The antibody Fv in this study covered a largely helical, arginine-rich surface of a bacterial gamma-glutamylcyclotransferase, with strands and loops at its edges. All structures and binding effects described here were predicted by computation, and none was measured.

Target: MHDAFHLFTYGSLRSGAAPARSLLRPCHRVGDGVVRGTLYDVGEYPALLLSGDDAVRGEIWRCPAGRLRELDRYEGVAEGLFRRAAVVVDGLACWVYVAGPRLGPRLVPEARVG

Starting design: VH: QVQLQQSGAELARPGASVKLSCKASGYTYTFYAMSWVKQRTGQGLEWIGENDLDYGDTYHNEKFRGKATLTADKSSSTAYVQLSSLTSEDSAVYFCARSEDDRYLQYWGQGTLVTVSA VL: DVLMTQTPLSLPVSLGDQASISCRSSQSLSLRFSPSPLEWYLQKPGQSPKLLIYKASNRASGVPDRFSGSGSGTDFTLKISRVEAEDLGVYYCFQYLHEPDTFGGGTKLEIK

This is the structural model for those sequences.
């Protein structure tokens, strides 16, 4: 029996991007989904807050449990860049990486995406 | 004791097809990705592609699209590569290799020699 | 395709020497806060390759500590502090960040 989790991706970890290809290789793309929140363009990548009611489109991946540490490292969780949060997407519990404390000052109204 | 046992050597004529197998055995704690690697005699290694034994997801080196078809049978823990329209350029040893955790090509099969001769 | 250029192509040594093998990628293998997805293998004559180093600098299980990997971006190095007879063979680097995954051309470590 293999423990697994679901991940909602909306930025660099979406299919077709090099980071996703390497980091999500042992994962399986389940489909598309939508999370409610607010998306910001912080220059190098988008950053999500779960506050707000904008439709944020992304992908759902099923990953082996052991991948979680690798993903936290990539997203700079220890560095405060992103933070891992739980959401429900179409009835499915998922992890999602949302803006961490280091990004707080960059989440200005002018950076809000669409 | 993870082991990858590959099928035996193949001798084929130009234009034919061959299907190579790689059976995995032993305990594993992660999802499987099985890669295939080509090595012509006295030459380097070339990545062909990979597939997932659980879901059948595949990633191909575009150079081998149409030449190599990767399949898998989850119930037998066996991965396959079919080589079609064989030419002398396809004469090589073909390895399977499997990932484990954060090690991408951790386990390797013994290789299968394919000889294409008129 | 990402070109992985290894130098030298052939590295003659005496037993006990230090050996250093370079692998340069045509594109950066940087991956935010993650180590680069770069592996090193040794293939001894008549054998399958064996994993030596993963994530650029981590030794695989059972690999002696005389092997070390380092580097980032486009430049990576494998070092052997004191070459032993069992270390002879062909060394390959390998990247799996950019599709397709690519090996370096190989470096043959051989006795002078």

Binder residues are marked HC (heavy chain) or LC (light chain), and unmarked residues belong to the target. Numbering is sequential along each chain.

Initially, acidic binder residues faced Arg21 and Arg25 on one helical stretch, while CDR-L1 lay over Arg73 and Tyr74 on another. CDR-H1 and CDR-H2 reached the strand residues His28, Arg62 and Pro64. Each variant was built on and compared with the baseline, the best design up to that point.

## Variant 1

HC F31Y + HC D101E + LC S34L + LC Y96N was predicted to strengthen binding and became the baseline. In CDR-L1, LC Leu34 traded serine's hydrogen bond to the Tyr74 backbone for packing against Leu23, Glu70, Arg73 and Tyr74. HC Tyr31 shifted toward Met1 and His2, and HC Glu101 formed a backbone hydrogen bond with Arg67. LC Asn96 gave up tyrosine's Ser22 hydrogen bond and Arg25 packing. The added nonpolar burial plausibly helped, but no change was tested alone.

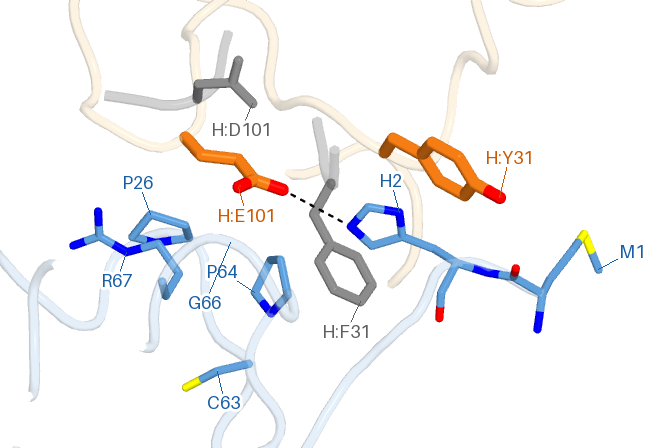
HC F31Y and HC D101E near Met1, His2, Pro64 and Arg67, with old side chains gray, new ones orange and target residues blue. These views use one predicted model apiece and draw its polar contacts as dashes; the text goes by what most predictions agree on, which may be fewer bonds.

## Variant 2

LC L97F + LC E99Y, both in CDR-L3, was computed to be unfavorable. LC Phe97 spread across Ala18, Pro19 and Ser22 but lost the backbone hydrogen bond to Ser22. LC Tyr99 lay against Arg21, where glutamate had formed salt bridges with both Arg21 and Arg25. Extra ring contact apparently did not repay the polar losses.

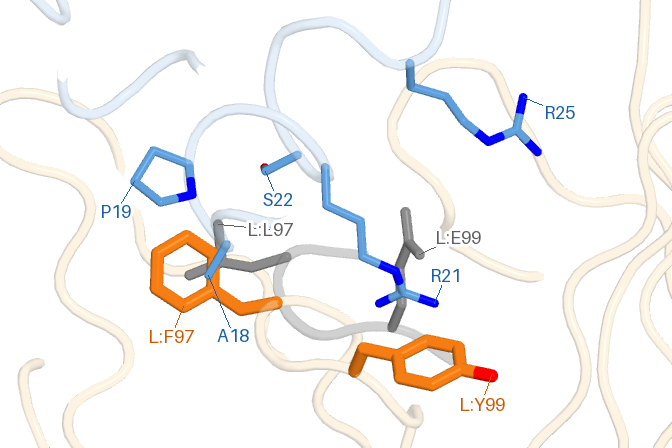
LC L97F and LC E99Y beside Pro19, Arg21, Ser22 and Arg25.

## Variant 3

LC R32Y + LC L34S + LC L97V + LC E99L was predicted to weaken binding greatly. No reliable complex emerged, so only the old contacts offer clues. LC Arg32 had hydrogen-bonded to Ser12 and Tyr74 and paired with Glu75, a charge match tyrosine cannot make. The variant also removed the leucine side chain at LC 34 and the acid at LC 99.

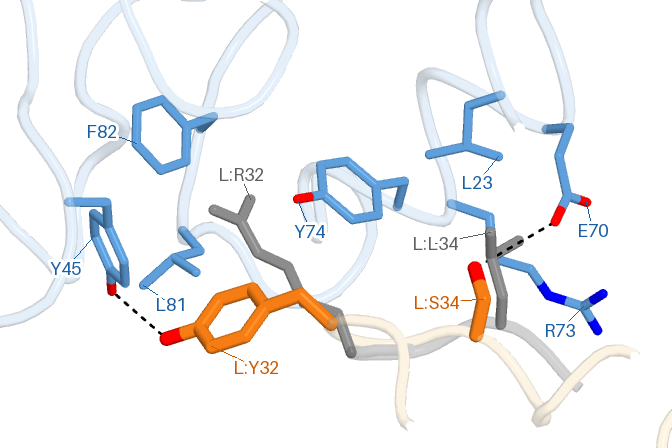
LC R32Y and LC L34S with Leu23, Tyr45, Arg73 and Tyr74.

## Variant 4

HC Y55W + HC D57V + HC Y59W + LC L97D was expected to hurt badly. Its placement on the target was uncertain. In the baseline's CDR-H2, HC Tyr55 had hydrogen-bonded to Arg62 and HC Asp57 to His28. Removing both polar groups may have loosened this edge, although the cost could not be divided among the four changes.

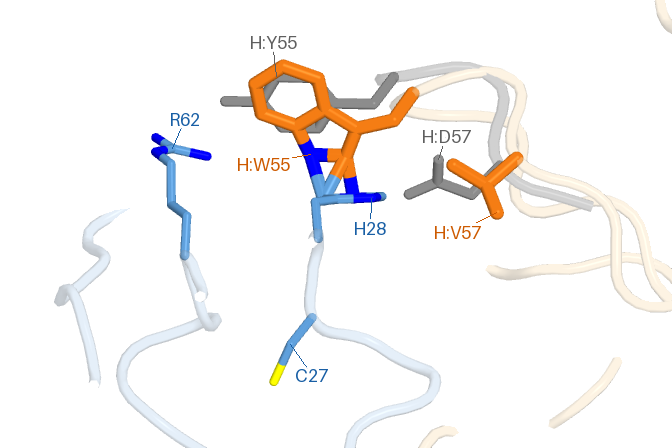
HC Y55W and HC D57V near His28 and Arg62.

## Variant 5

HC Y59F + LC L97F was predicted to bind more weakly. HC Phe59 did not maintain tyrosine's contact with Arg25, and LC Phe97 again gained Ala18 while losing the Ser22 hydrogen bond. Two setbacks sharing L97F cast suspicion on that ring without isolating it.

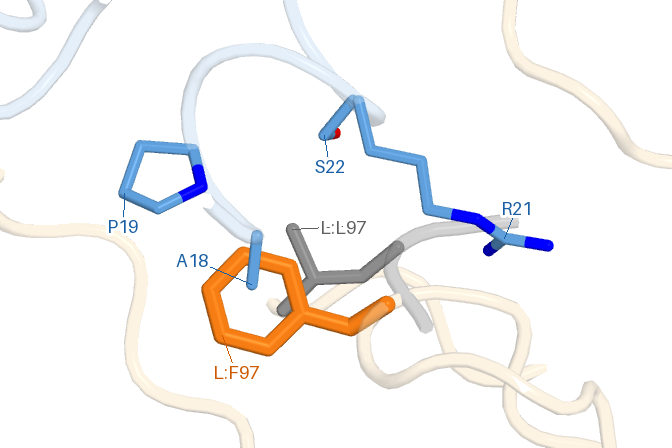
LC L97F against Ala18, Pro19, Arg21 and Ser22.

## Variant 6

HC E50K + HC Y55N was computed to be highly unfavorable. No dependable binding geometry was found. HC Glu50 had formed a salt bridge with Arg25, so lysine probably replaced attraction with repulsion. Asparagine also lacked the ring that HC Tyr55 had laid on His28.

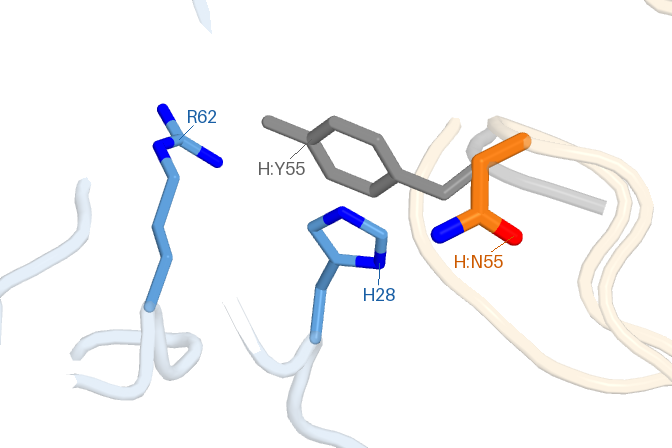
HC Y55N near His28 and Arg62, with the variant superimposed on the earlier design's pose.

## Variant 7

HC R103P + LC N96Y was expected to hurt. In CDR-H3, HC Arg103 had rested on Ser22, Arg25 and Pro26 despite the positive charges nearby. Proline made no lasting contact, and neighboring HC Glu101 and HC Asp102 lost their bonds to Arg67, perhaps because the loop was reshaped. The restored LC Tyr96 only grazed the target.

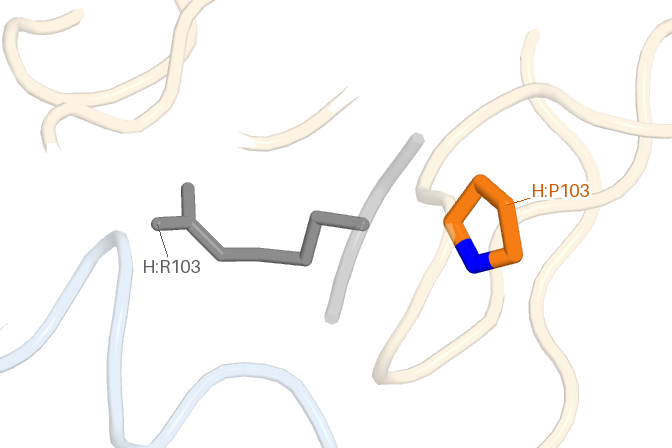
HC R103P, with the old binder superimposed on the new pose and no target residue close enough to draw.

## Variant 8

LC F33W + LC D101W was predicted to bind much more weakly. LC Trp33 kept most of phenylalanine's contacts, including Gly76, Glu79 and Leu81. LC Trp101 leaned on Arg25 but could not replace aspartate's salt bridge, making the lost charge pair the likelier cause.

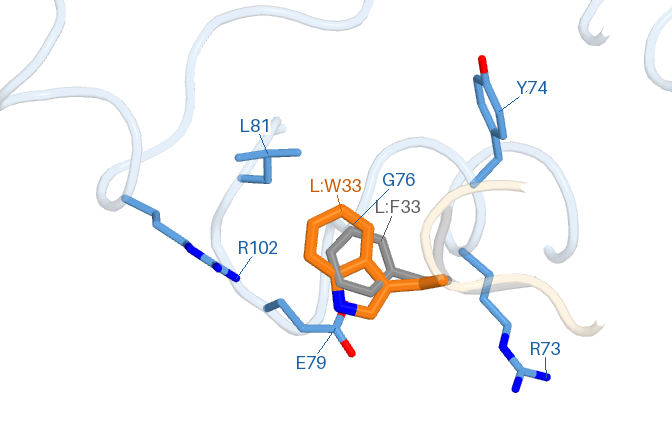
LC F33W among Arg73, Gly76, Glu79 and Leu81.

## Variant 9

HC A33T + HC D52E was expected to help and was carried forward as the baseline. HC Thr33 made no consistent contact, and HC Glu52 merely brushed Pro26. Elsewhere, HC Tyr31 regained Pro64 while losing its His2 hydrogen bond, and HC Tyr59 bonded to Arg21. Direct contacts did not explain the gain, which may have come from repositioned neighbors.

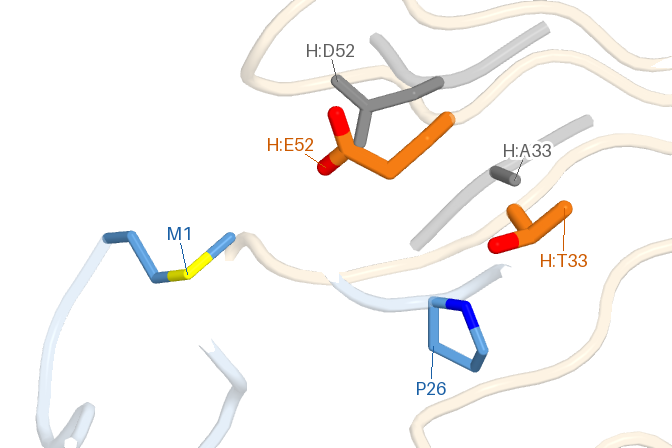
HC D52E and HC A33T near Met1 and Pro26.

## Variant 10

LC F33I + LC L97N was predicted to weaken binding sharply. LC Ile33 touched Arg73 but lost the backbone hydrogen bond to it, along with the ring's contacts to Gly76, Glu79 and Leu81. LC Asn97 bonded to Ser22 but left Pro19. Both sites thus shed nonpolar packing, a plausible source of the penalty.

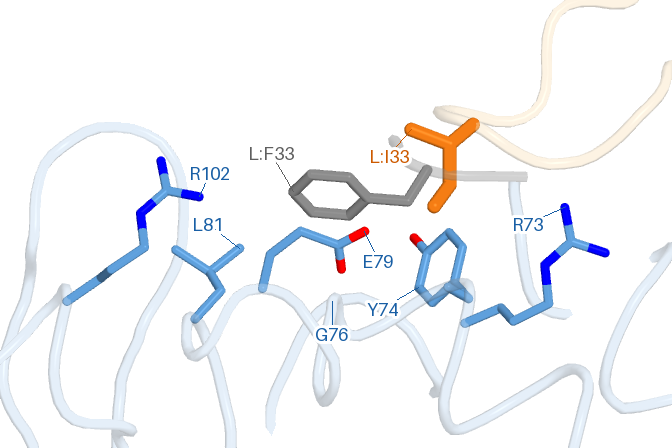
LC F33I with Arg73, Gly76, Glu79 and Leu81.

## Variant 11

HC E101G + HC R103E + LC R32K + LC L34S was computed to be strongly unfavorable. LC Lys32 preserved the Glu75 salt bridge but not arginine's hydrogen bonds to Ser12 and Tyr74. LC Ser34 only skimmed the patch leucine had covered, and HC Gly101 lost the Arg67 hydrogen bond. HC Glu103 gained a salt bridge with Arg67, evidently too little to compensate.

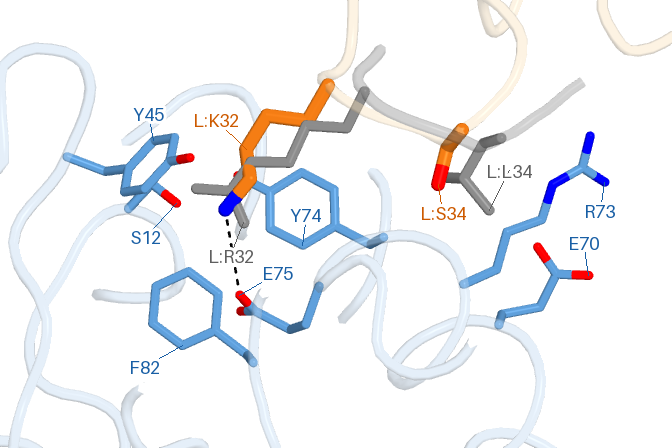
LC R32K and LC L34S near Ser12, Arg73, Tyr74 and Glu75.

## Variant 12

HC Y59W + LC P37I was predicted to bind more tightly and became the baseline. HC Trp59 stayed against Arg25, giving up tyrosine's hydrogen bond to Arg21, while LC Glu99 switched its salt bridge from Arg25 to Arg21. LC Ile37 came into light contact with Leu23. A broad indole suits an arginine's flat charged group, though either change could have supplied the gain. Y59W had also appeared in variant 4, showing how a combination can obscure a workable change.

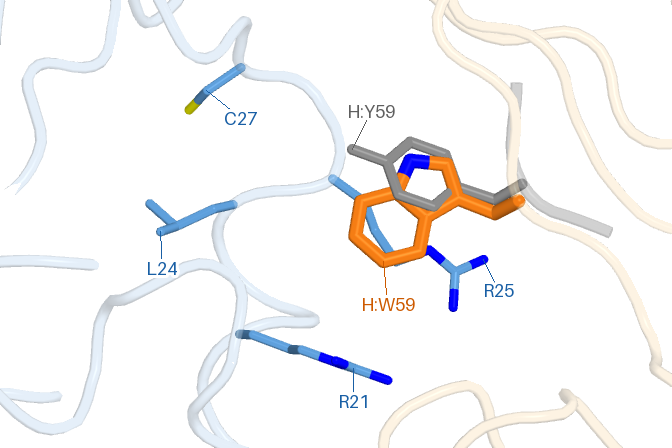
HC Y59W beside Arg21, Leu24 and Arg25.

## Variant 13

HC W59Y + HC R103I + LC N96Q + LC H98Y was expected to hurt considerably. HC Ile103 lost arginine's hydrogen bond to the Ser22 backbone and its packing on Ser22 and Pro26. HC Tyr59 turned from Arg25 to Arg21, LC Gln96 remained marginal, and LC Tyr98 added Ala18. Relieving the like-charge approach to Arg25 again brought no net benefit.

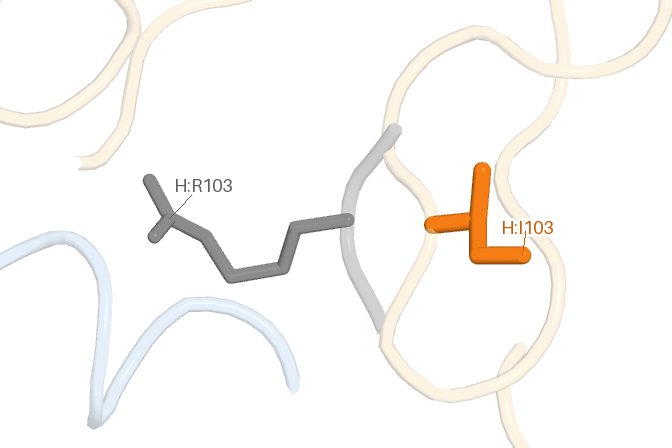
HC R103I, with the old binder overlaid on the new pose and no target residue within drawing range.

## Variant 14

HC W59Y + HC E101D + HC D102G + LC S30L was computed to be unfavorable. The shorter HC Asp101 scarcely reached Arg67, whereas glutamate had bonded to it and packed along Pro64, Gly66 and Arg67. HC Tyr59 offered Arg25 a smaller ring, and neither HC Gly102 nor LC Leu30 engaged the target. The two reversions were the most apparent liabilities.

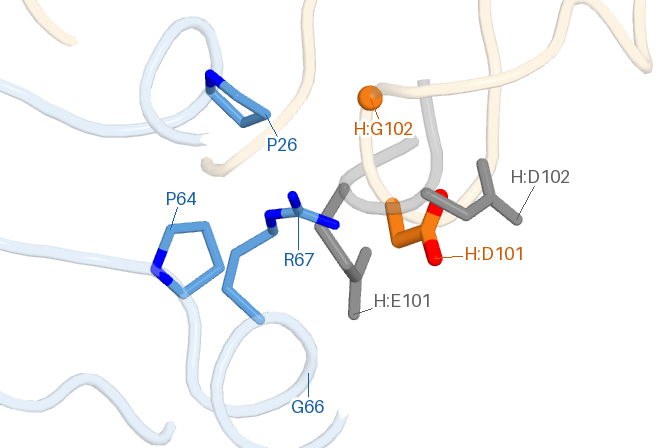
HC E101D and HC D102G near Pro64, Gly66 and Arg67.

## Variant 15

LC P35Y + LC E99G was predicted to weaken binding severely. The complex could not be modelled with confidence. LC Pro35 had rested on Arg73 and may have shaped CDR-L1, while glycine at LC 99 removed the acidic partner of Arg21.

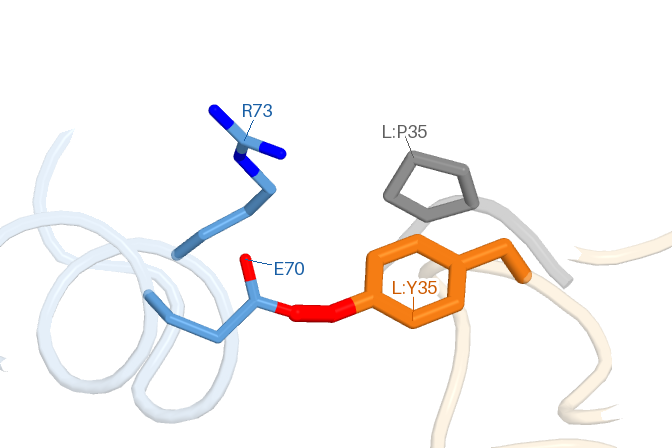
LC P35Y near Glu70 and Arg73.

## Variant 16

LC L31A + LC L97T was predicted to bind far more weakly. LC Ala31 touched Pro19 and Tyr74 but no longer reached Ala20 or Leu23. LC Thr97 kept Pro19 and lost the Ser22 hydrogen bond. Trimming both leucines probably left this helical face poorly covered.

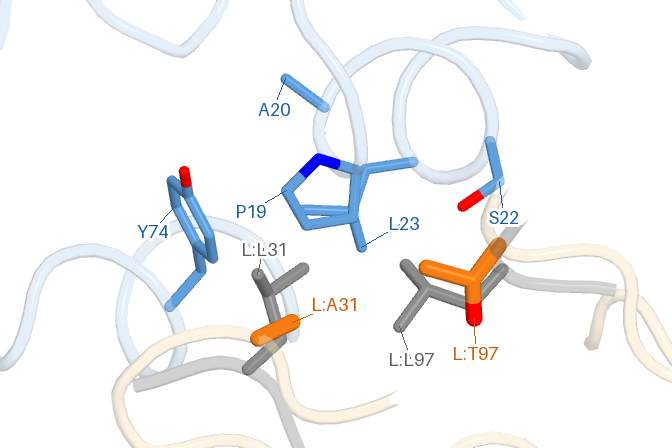
LC L31A and LC L97T among Pro19, Ala20, Ser22, Leu23 and Tyr74.

## The resulting design

Variant 12 was the best overall, with a confidently modelled interface and much stronger predicted binding than the start. It carried HC F31Y + HC A33T + HC D52E + HC Y59W + HC D101E + LC S34L + LC P37I + LC Y96N.

Final design: VH: QVQLQQSGAELARPGASVKLSCKASGYTYTYYTMSWVKQRTGQGLEWIGENELDYGDTWHNEKFRGKATLTADKSSSTAYVQLSSLTSEDSAVYFCARSEEDRYLQYWGQGTLVTVSA VL: DVLMTQTPLSLPVSLGDQASISCRSSQSLSLRFLPSILEWYLQKPGQSPKLLIYKASNRASGVPDRFSGSGSGTDFTLKISRVEAEDLGVYYCFQNLHEPDTFGGGTKLEIK

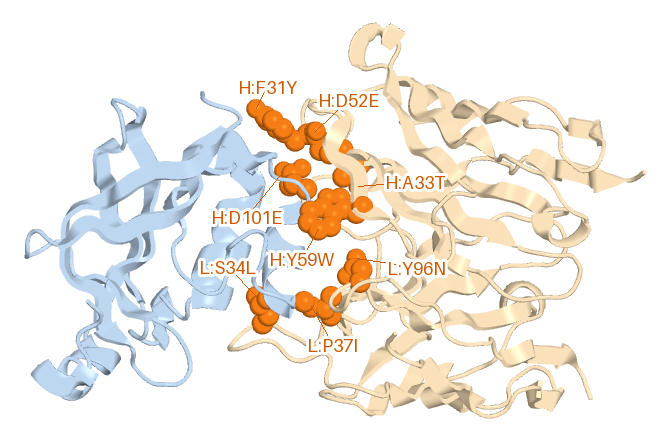
The whole final complex, with the target pale blue, the binder pale orange and side chains differing from the start shown as orange spheres.

## What the target wants

Because changes always came in groups, preferences at single positions remain inferences. Around Arg21 and Arg25, the predictions favored acids at HC 50, LC 99 and LC 101, with tryptophan at HC 59 and leucine at LC 97 against Pro19. Around Leu23 and Tyr74, they favored leucines at LC 31 and LC 34, flanked by LC Arg32 for Ser12 and Glu75, LC Phe33 for Leu81 and LC Pro35 for Arg73.

The remaining contacts favored a long glutamate at HC 101 beside Arg67, arginine at HC 103 against Ser22 and Pro26, and polar partners for Arg62 and His28 from HC Tyr31, HC Tyr55 and HC Asp57. The predictions argued against neutralizing or reversing the acids facing Arg21 and Arg25, shrinking the nonpolar side chains of CDR-L1, or replacing HC Arg103 on charge alone.